The target is a limonene-1,2-epoxide hydrolase domain-containing protein from Pseudomonadota, and the sequence used here may be just one domain of it.

Target sequence: MRQFHLDFGFGKDFRAEFEVVNIAASGNVVPSERVDTFFHTRGGTIVLPVMGTLTIEDGMITVWRDYFDPTDFDRQLASIKR

The site is mostly strand, with aromatic residues (F8, F10, F18, F38, W64) interspersed with charged ones (R34, D36, R65, D66). A loop bearing K12 and D13 and a helical stretch from P70 to L77 complete it. The binder is a 116-residue nanobody.

Starting design: QVQLVESGGGLVQPGGRLRLSCAASGFTFPPYFMQWYRQSPGTERELVAAIFFTGGYTDYGDSVKGRFTISRDNAKTTVYLEMNSLKPEDTATYYCSAFGPLQSYWGRGTQVTVSS

The predicted pose of the binder on its target:
């Protein structure tokens, strides 16, 4: 299992870290299971499981697909905003 | 290919309005975070607005809050920036961004000029 740590702001309120839990390859298609964690500047966190795929052609990403539960994000966000 | 294309920029008078659009392609649908940034010559790029997939989270730069509104239409994979009460200080190139875990995607930008 390999963990990627990317510091990226989403608005002014969040930093995000991305963890690749599982990754595979089928020709030029790369499916992955990851967990995206958003750290609120005031101390709460949101954890979002994501399944994604990439298609790579000639060294470039030509297709990007992410699947996640947006209700889960909103529910966790509401807990922080209290 | 993954692409972001901004449109709707132009020249307006102070107090005017513009609506920017950013069409995204190459995503199955839709990036969970999309943002608008802007940059004037000689300055650092600054956040203008951010929106989550559902619209349940939005955020704005302090200088545009109350004047600008971000929205999105996930069926069209498009994000919008409604700009009201424009000021000369809003003059900049406006960039759309979609962030992925491996790389960020950026459009080429659209110019907004507010001339007094």
């Amino acid at each position: 299992m390999r963990q990627f740590h990317l510091d990226f702001g989403f608005g002014k309120d969040f930093r995000a870290e991305f963890e690749v839990v599982n990754i595979a390859a089928s020709g030029n298609v790369v499916p992955s299971e990851r967990v995206d964690t958003f750290f609120h500047t005031r101390g709460g966190t949101i954890v979002l499981p994501v399944m994604g795929t990439l298609t790579i052609e000639d060294g470039m990403i030509t297709v990007w697909r992410d699947y996640f539960d947006p209700t889960d994000f909103d529910r966790q966000l509401a807990s922080i905003k209290r | 290919q993954v692409q972001l294309v901004e449109s709707g920029g132009g020249l307006v008078q102070p107090g005017g309005r513009l609506r920017l659009s950013c069409a995204a392609s190459g995503f199955t649908f839709p990036p969970y975070f999309m943002q608008w940034y802007r940059q004037s010559p000689g300055t650092e790029r600054e956040l203008v607005a951010a929106i989550f997939f559902t619209g349940g989270y939005t955020d704005y730069g302090d200088s545009v809050k109350g004047r600008f509104t971000i929205s999105r239409d996930n069926a069209k994979t498009t994000v919008y920036l409604e700009m009201n009460s424009l000021k000369p200080e809003d003059t900049a190139t406006y960039y759309c961004s979609a962030f992925g875990p491996l790389q960020s995607y950026w459009g080429r930008g659209t110019q907004v000029t507010v001339s007094s």

Both chains are numbered sequentially, without an antibody scheme. All structures and effects on binding here come from prediction, not from laboratory tests. Each candidate is compared with the parent, the best design so far, and edits are always to the binder.

Candidate 1 makes G56→S in CDR2 and F99→T in CDR3. One would expect it to bind about as tightly as the parent, which stays. S56 gains a hydrogen bond to target D74, while the smaller T99 keeps target F8 but loses F10 and F18. The gain may offset the loss, or neither may matter much.

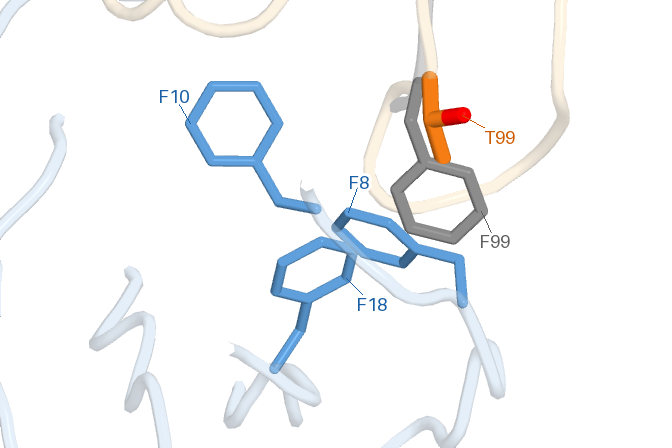
F99→T beside target F8, F10 and F18, with the old side chain gray, the new one orange and target residues blue. Dashes in these pictures mark polar contacts in a single prediction; the text follows the consensus of the predictions, so the two can differ.

Candidate 2 makes Y32→F and F33→Y in CDR1. Predicted binding is enhanced, and this becomes the parent. The pair effectively moves a hydroxyl one position along. Y32 had hydrogen-bonded to target D36; now Y33 does, while lying against target F10, F18 and F38. F32 settles against target D66 and F68. Position 33 may be the better place from which to satisfy the carboxylate, though the edits are not tested apart.

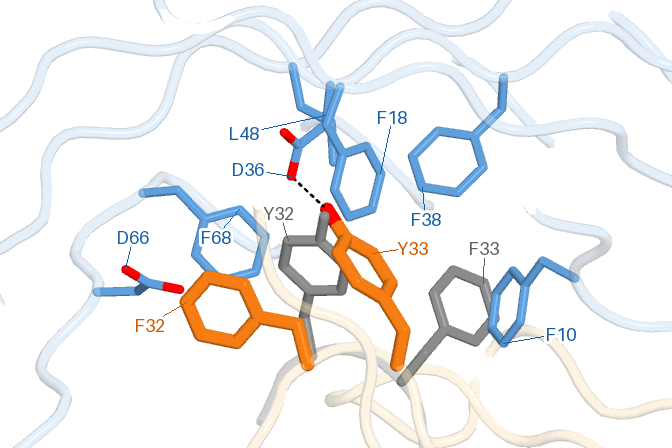
Y32→F and F33→Y among target F10, F18, D36, F38, D66 and F68.

Candidate 3 carries G26→V in CDR1 and Y57→W in CDR2. With these in the sequence, predicted affinity is lower, so the parent stays. V26 touches target T62 but lacks glycine's backbone hydrogen bond to W64. W57 still covers target F10, F14 and L77, yet loses F73 and the tyrosine's hydrogen bonds to D13 and the F10 backbone. A larger ring may be poor compensation for that hydroxyl.

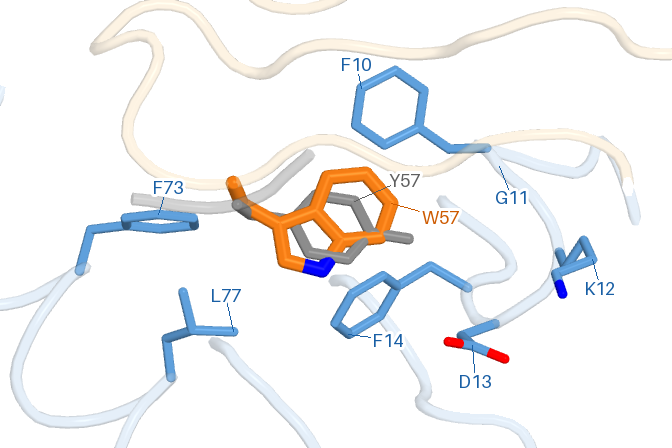
Y57→W near target F10, D13, F14, F73 and L77.

Candidate 4 makes F27→N in CDR1 and T54→S in CDR2. Modelled binding is essentially preserved, and neither edit is kept. Position 27 trades target W64 for V63, and nearby backbone hydrogen bonds to target T62 and W64 give way to new packing. S54 loses threonine's packing on target P70 and D74 but keeps the hydrogen bond to D74, suggesting that the methyl group is dispensable.

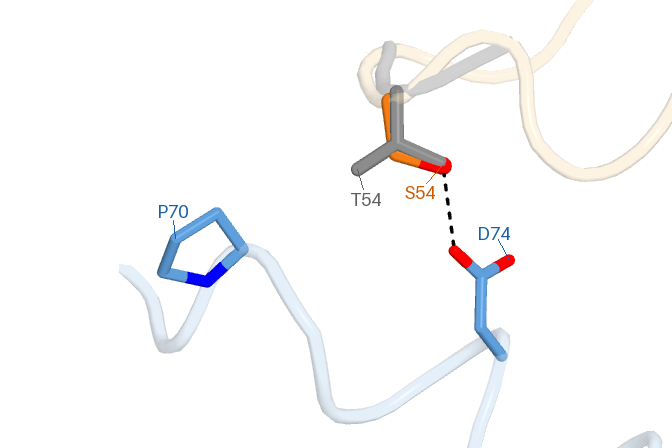
T54→S next to target P70 and D74.

Candidate 5 pairs Y57→L with P101→V in CDR3. The predicted consequence is greatly weakened binding, and the parent stays. No reliable complex emerges, so only the old contacts can be read. Y57 combines hydrogen bonds with broad nonpolar contact, and P101 rests on target R34 and W64. Losing the phenol or proline's hold on the loop shape could each be responsible.

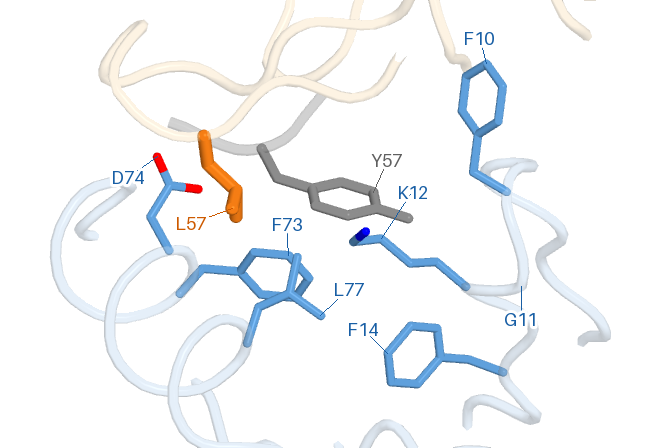
Y57→L with target F10, F14, F73 and L77.

Candidate 6 makes F32→Y and, in CDR3, Q103→F. The short version is likely much worse binding, with neither edit kept. Y32 hydrogen-bonds to target D36 and shifts from D66 toward F38. Meanwhile binder Y33 loses its packing on D36, and binder Q35 its hydrogen bonds to the target's G9 and G11 backbone. F103 reaches target L54 and I61, where glutamine only grazed L6, but the added contacts apparently cannot make up for the disturbance.

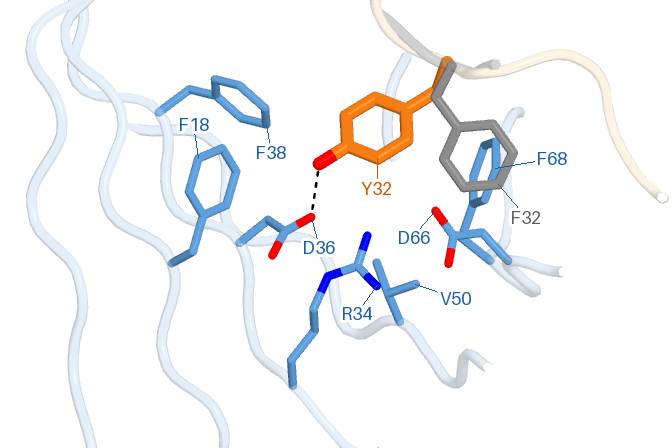
F32→Y among target D36, F38, D66 and F68.

Candidate 7 makes T28→R in CDR1 and Y105→F in CDR3. It is expected to bind about as well as the parent, which stays. R28 keeps the backbone hydrogen bond to target W64 and the packing on R65, despite bringing like charges together. F105 moves from target W64 to I61. Both positions seem tolerant of these changes.

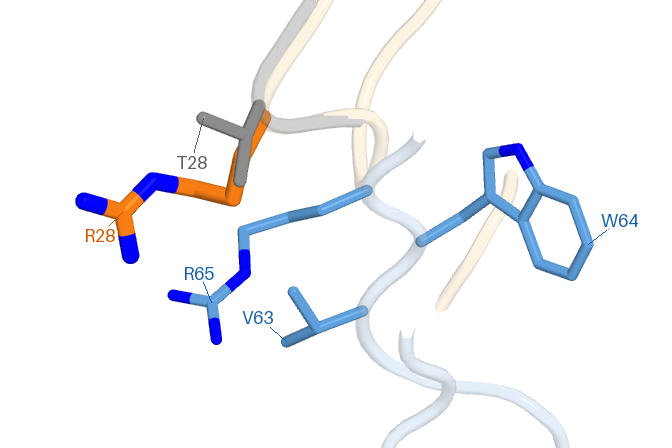
T28→R alongside target V63, W64 and R65.

Candidate 8 makes F99→G and G100→R in CDR3. Predicted binding is sharply diminished, with no dependable placement on the target, and the parent stays. Glycine removes the ring that lay on target F8 and F18, while arginine adds bulk and charge where G100 only brushed L6, F18 and W64. Together they may reshape the loop.

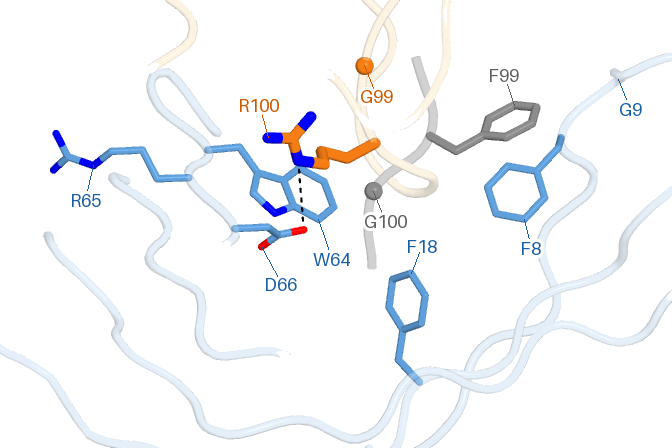
F99→G and G100→R near target F8, F18, W64 and D66.

Candidate 9 combines D59→R in CDR2 with S104→L in CDR3. Predicted affinity is far lower, and both are dropped. The model finds no convincing arrangement. D59 had fitted against target G11 and K12, hydrogen-bonding to the K12 backbone, while S104 had no lasting contact. Arginine might suit nearby target D13, but could be too long for this loop or repelled by K12.

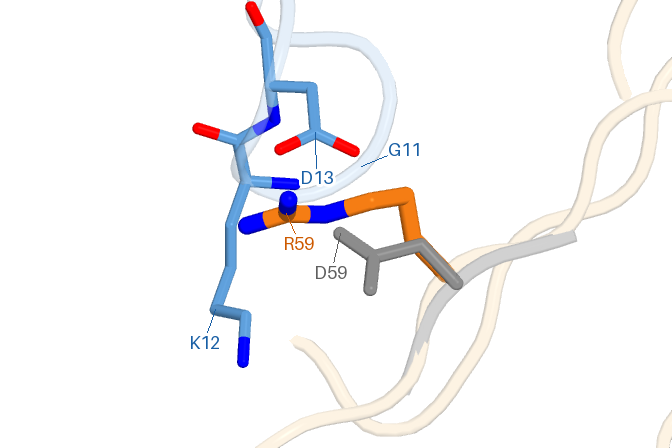
D59→R laid onto the parent's pose, beside target G11, K12 and D13.

Candidate 10 makes G100→R and Q103→G. Modelled binding is impaired, so the parent stays. R100 lies against target W64 and forms a salt bridge with D66, and G103 gives up a faint touch on L6. However, binder F32 loses target D66 and binder Y33 loses its packing on D36. The salt bridge may come at the expense of CDR1's fit.

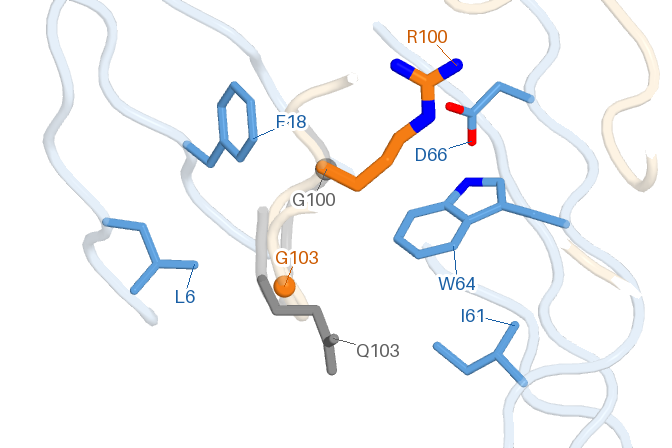
G100→R and Q103→G with target L6, F18, W64 and D66.

Candidate 11 makes F32→E and D59→E. The expected consequence is much weaker binding, with no trustworthy complex, and the parent stays. Glutamate at 32 replaces a ring resting on target D66 and F68, plausibly putting acid against acid. At 59 it keeps the charge but lengthens the side chain, which may spoil the fit to target K12 or bring it nearer D13.

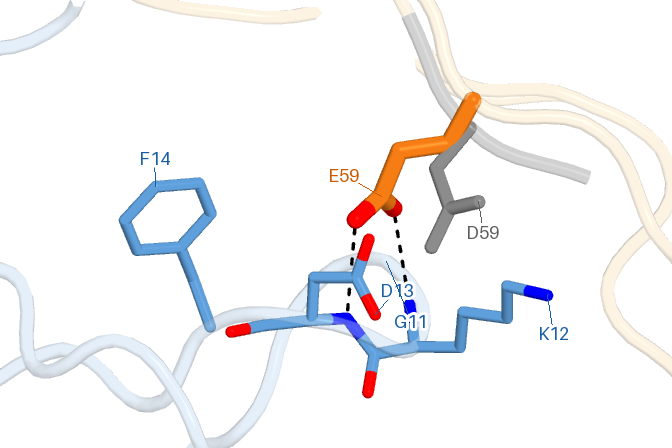
D59→E beside target G11, K12, D13 and F14.

Candidate 12 makes Y57→V and F99→H. In short, binding is likely far worse, and neither is kept. The complex is too uncertain to show new contacts. Valine lacks tyrosine's reach and its hydroxyl for target D13, and histidine brings polarity to target F8 and F18. Since threonine was tolerated at 99 in candidate 1, suspicion leans toward position 57.

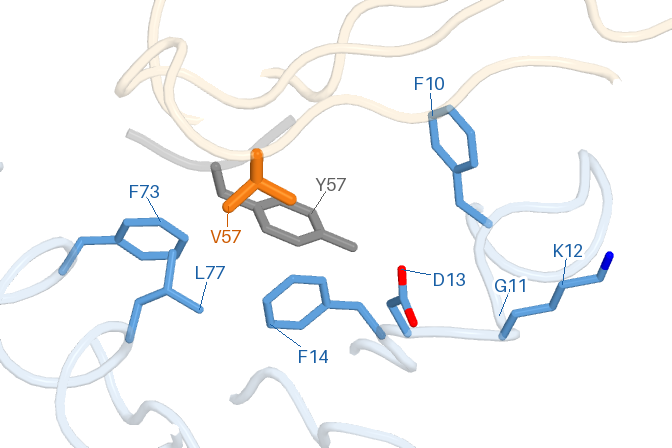
Y57→V among target F10, D13, F14, F73 and L77.

Candidate 13 makes Y33→N and M34→G in CDR1. One would expect it to bind more weakly than the parent, which stays. N33 keeps only target F10, losing F18, F38 and the hydrogen bond to D36, so a short polar group seems unable to stand in for tyrosine. Position 34 skims F10 before and after, though glycine may also loosen the nanobody's core.

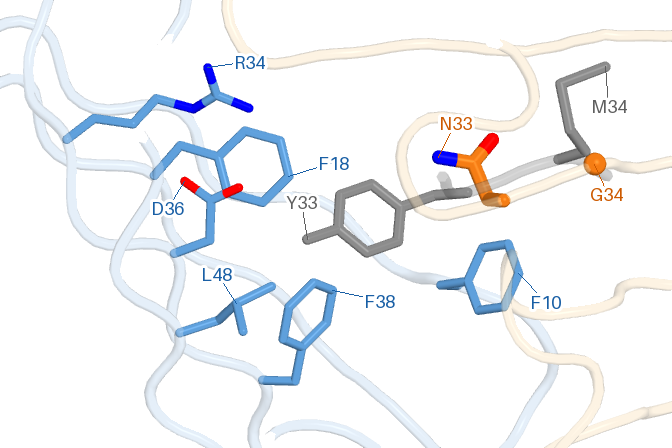
Y33→N and M34→G near target F10, F18, D36 and F38.

Candidate 14 makes G26→D and F32→L. Predicted binding is greatly enhanced, and this becomes the parent. D26 gives up the backbone hydrogen bond to target W64 and only grazes T62, V63 and W64. L32 meets the same target residues as phenylalanine, D66 and F68, and binder F29 gains contact with target R65. A smaller nonpolar side chain may let CDR1 seat better, but the contacts do not explain so large a gain or show which edit earns it.

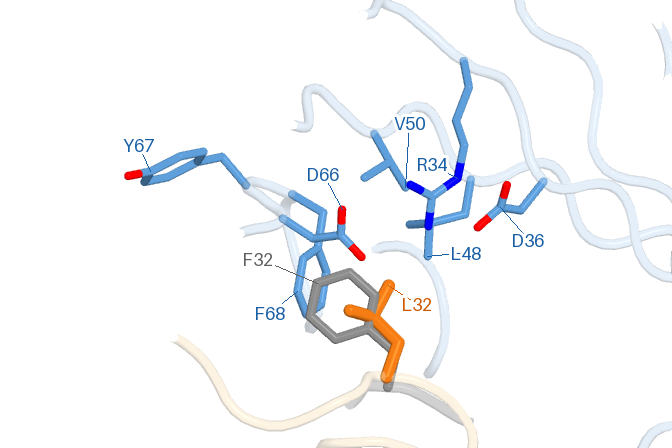
F32→L among target D36, L48, V50, D66 and F68.

Candidate 15 makes L32→Y and D59→H. With these in place, predicted affinity is far lower, and the parent stays. No credible binding mode is found. Tyrosine brings bulk and a hydroxyl to leucine's place by target D66 and F68, while histidine removes the aspartate that fitted against target G11 and K12. Either could be the cause.

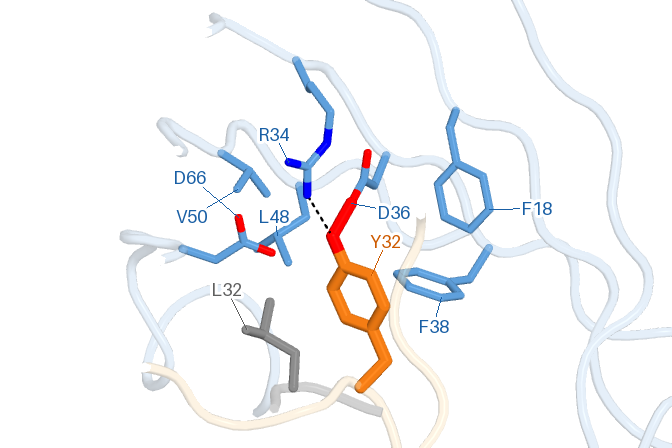
L32→Y near target D36, F38, L48 and D66.

Candidate 16 makes L32→Y and Y33→F, restoring the starting pair. Modelled binding is severely impaired, so the parent stays. Y32 takes over the hydrogen bond to target D36 and trades D66 for F38, while F33 retains only target F10. D26 is still present, so it evidently cannot sustain the gain without the parent's residues at 32 and 33.

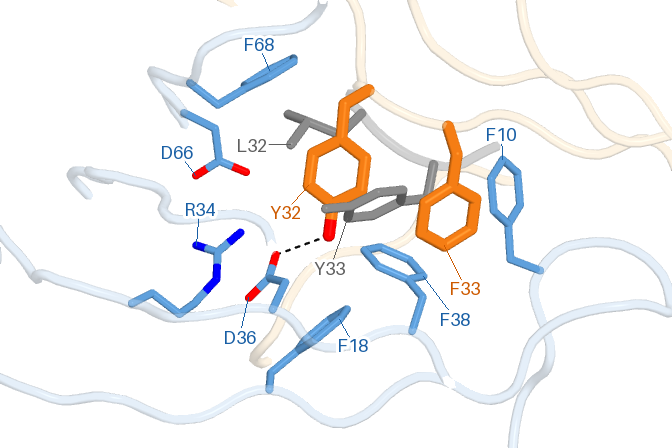
L32→Y and Y33→F with target F10, F18, D36, F38 and F68.

Candidate 17 makes L32→Y and G100→R. The predicted consequence is much weaker binding, and neither is kept. Y32 again hydrogen-bonds to target D36 and leaves D66, which forms a salt bridge with R100 as the arginine settles on W64. Binder V2 loses target I61, and binder F27 loses W64. The new polar pairs seem to pull the binder out of a better overall fit.

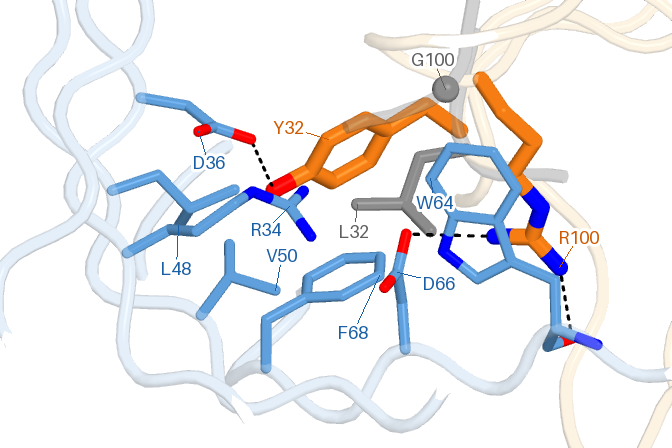
L32→Y and G100→R among target D36, W64, D66 and F68.

The best design overall is candidate 14, carrying G26→D, Y32→L and F33→Y relative to the start. It is predicted to bind far better than the starting design, with a confidently modelled interface.

Final design: QVQLVESGGGLVQPGGRLRLSCAASDFTFPPLYMQWYRQSPGTERELVAAIFFTGGYTDYGDSVKGRFTISRDNAKTTVYLEMNSLKPEDTATYYCSAFGPLQSYWGRGTQVTVSS

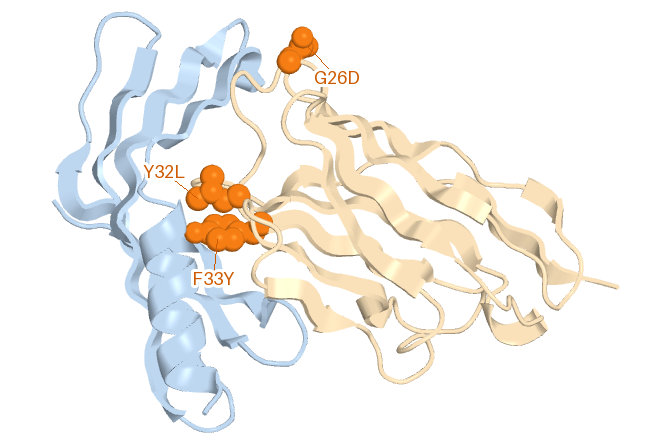
The final complex, with the target pale blue, the binder pale orange and side chains that differ from the start as orange spheres.

For this target, the predictions favor a nonpolar side chain at binder position 32, against target D66 and F68, with leucine in the best design. Beside it they favor tyrosine at 33, whose ring lies among target F10, F18 and F38 while its hydroxyl bonds to D36. D26 accompanies the best result without a clear role of its own.

They also favor keeping binder Y57 for target F10, D13, F14 and L77, and binder D59 for the G11–K12 loop. Every candidate replacing either fares worse, although always with a second edit. Binder Q35 bonds to the target's G9 and G11 backbone, F52 and F99 cover aromatic surface, and P101 rests on target R34, L54 and W64. A small hydroxyl side chain at 54 suits target D74, and positions 27, 28, 56 and 105 appear to allow some variation.

The predictions argue against tyrosine or glutamate at 32, losing the tyrosine at 33, glycine or histidine at 99, and arginine at 100. On this surface, a new hydrogen bond or salt bridge is a poor guide to predicted binding when the surrounding packing gives way.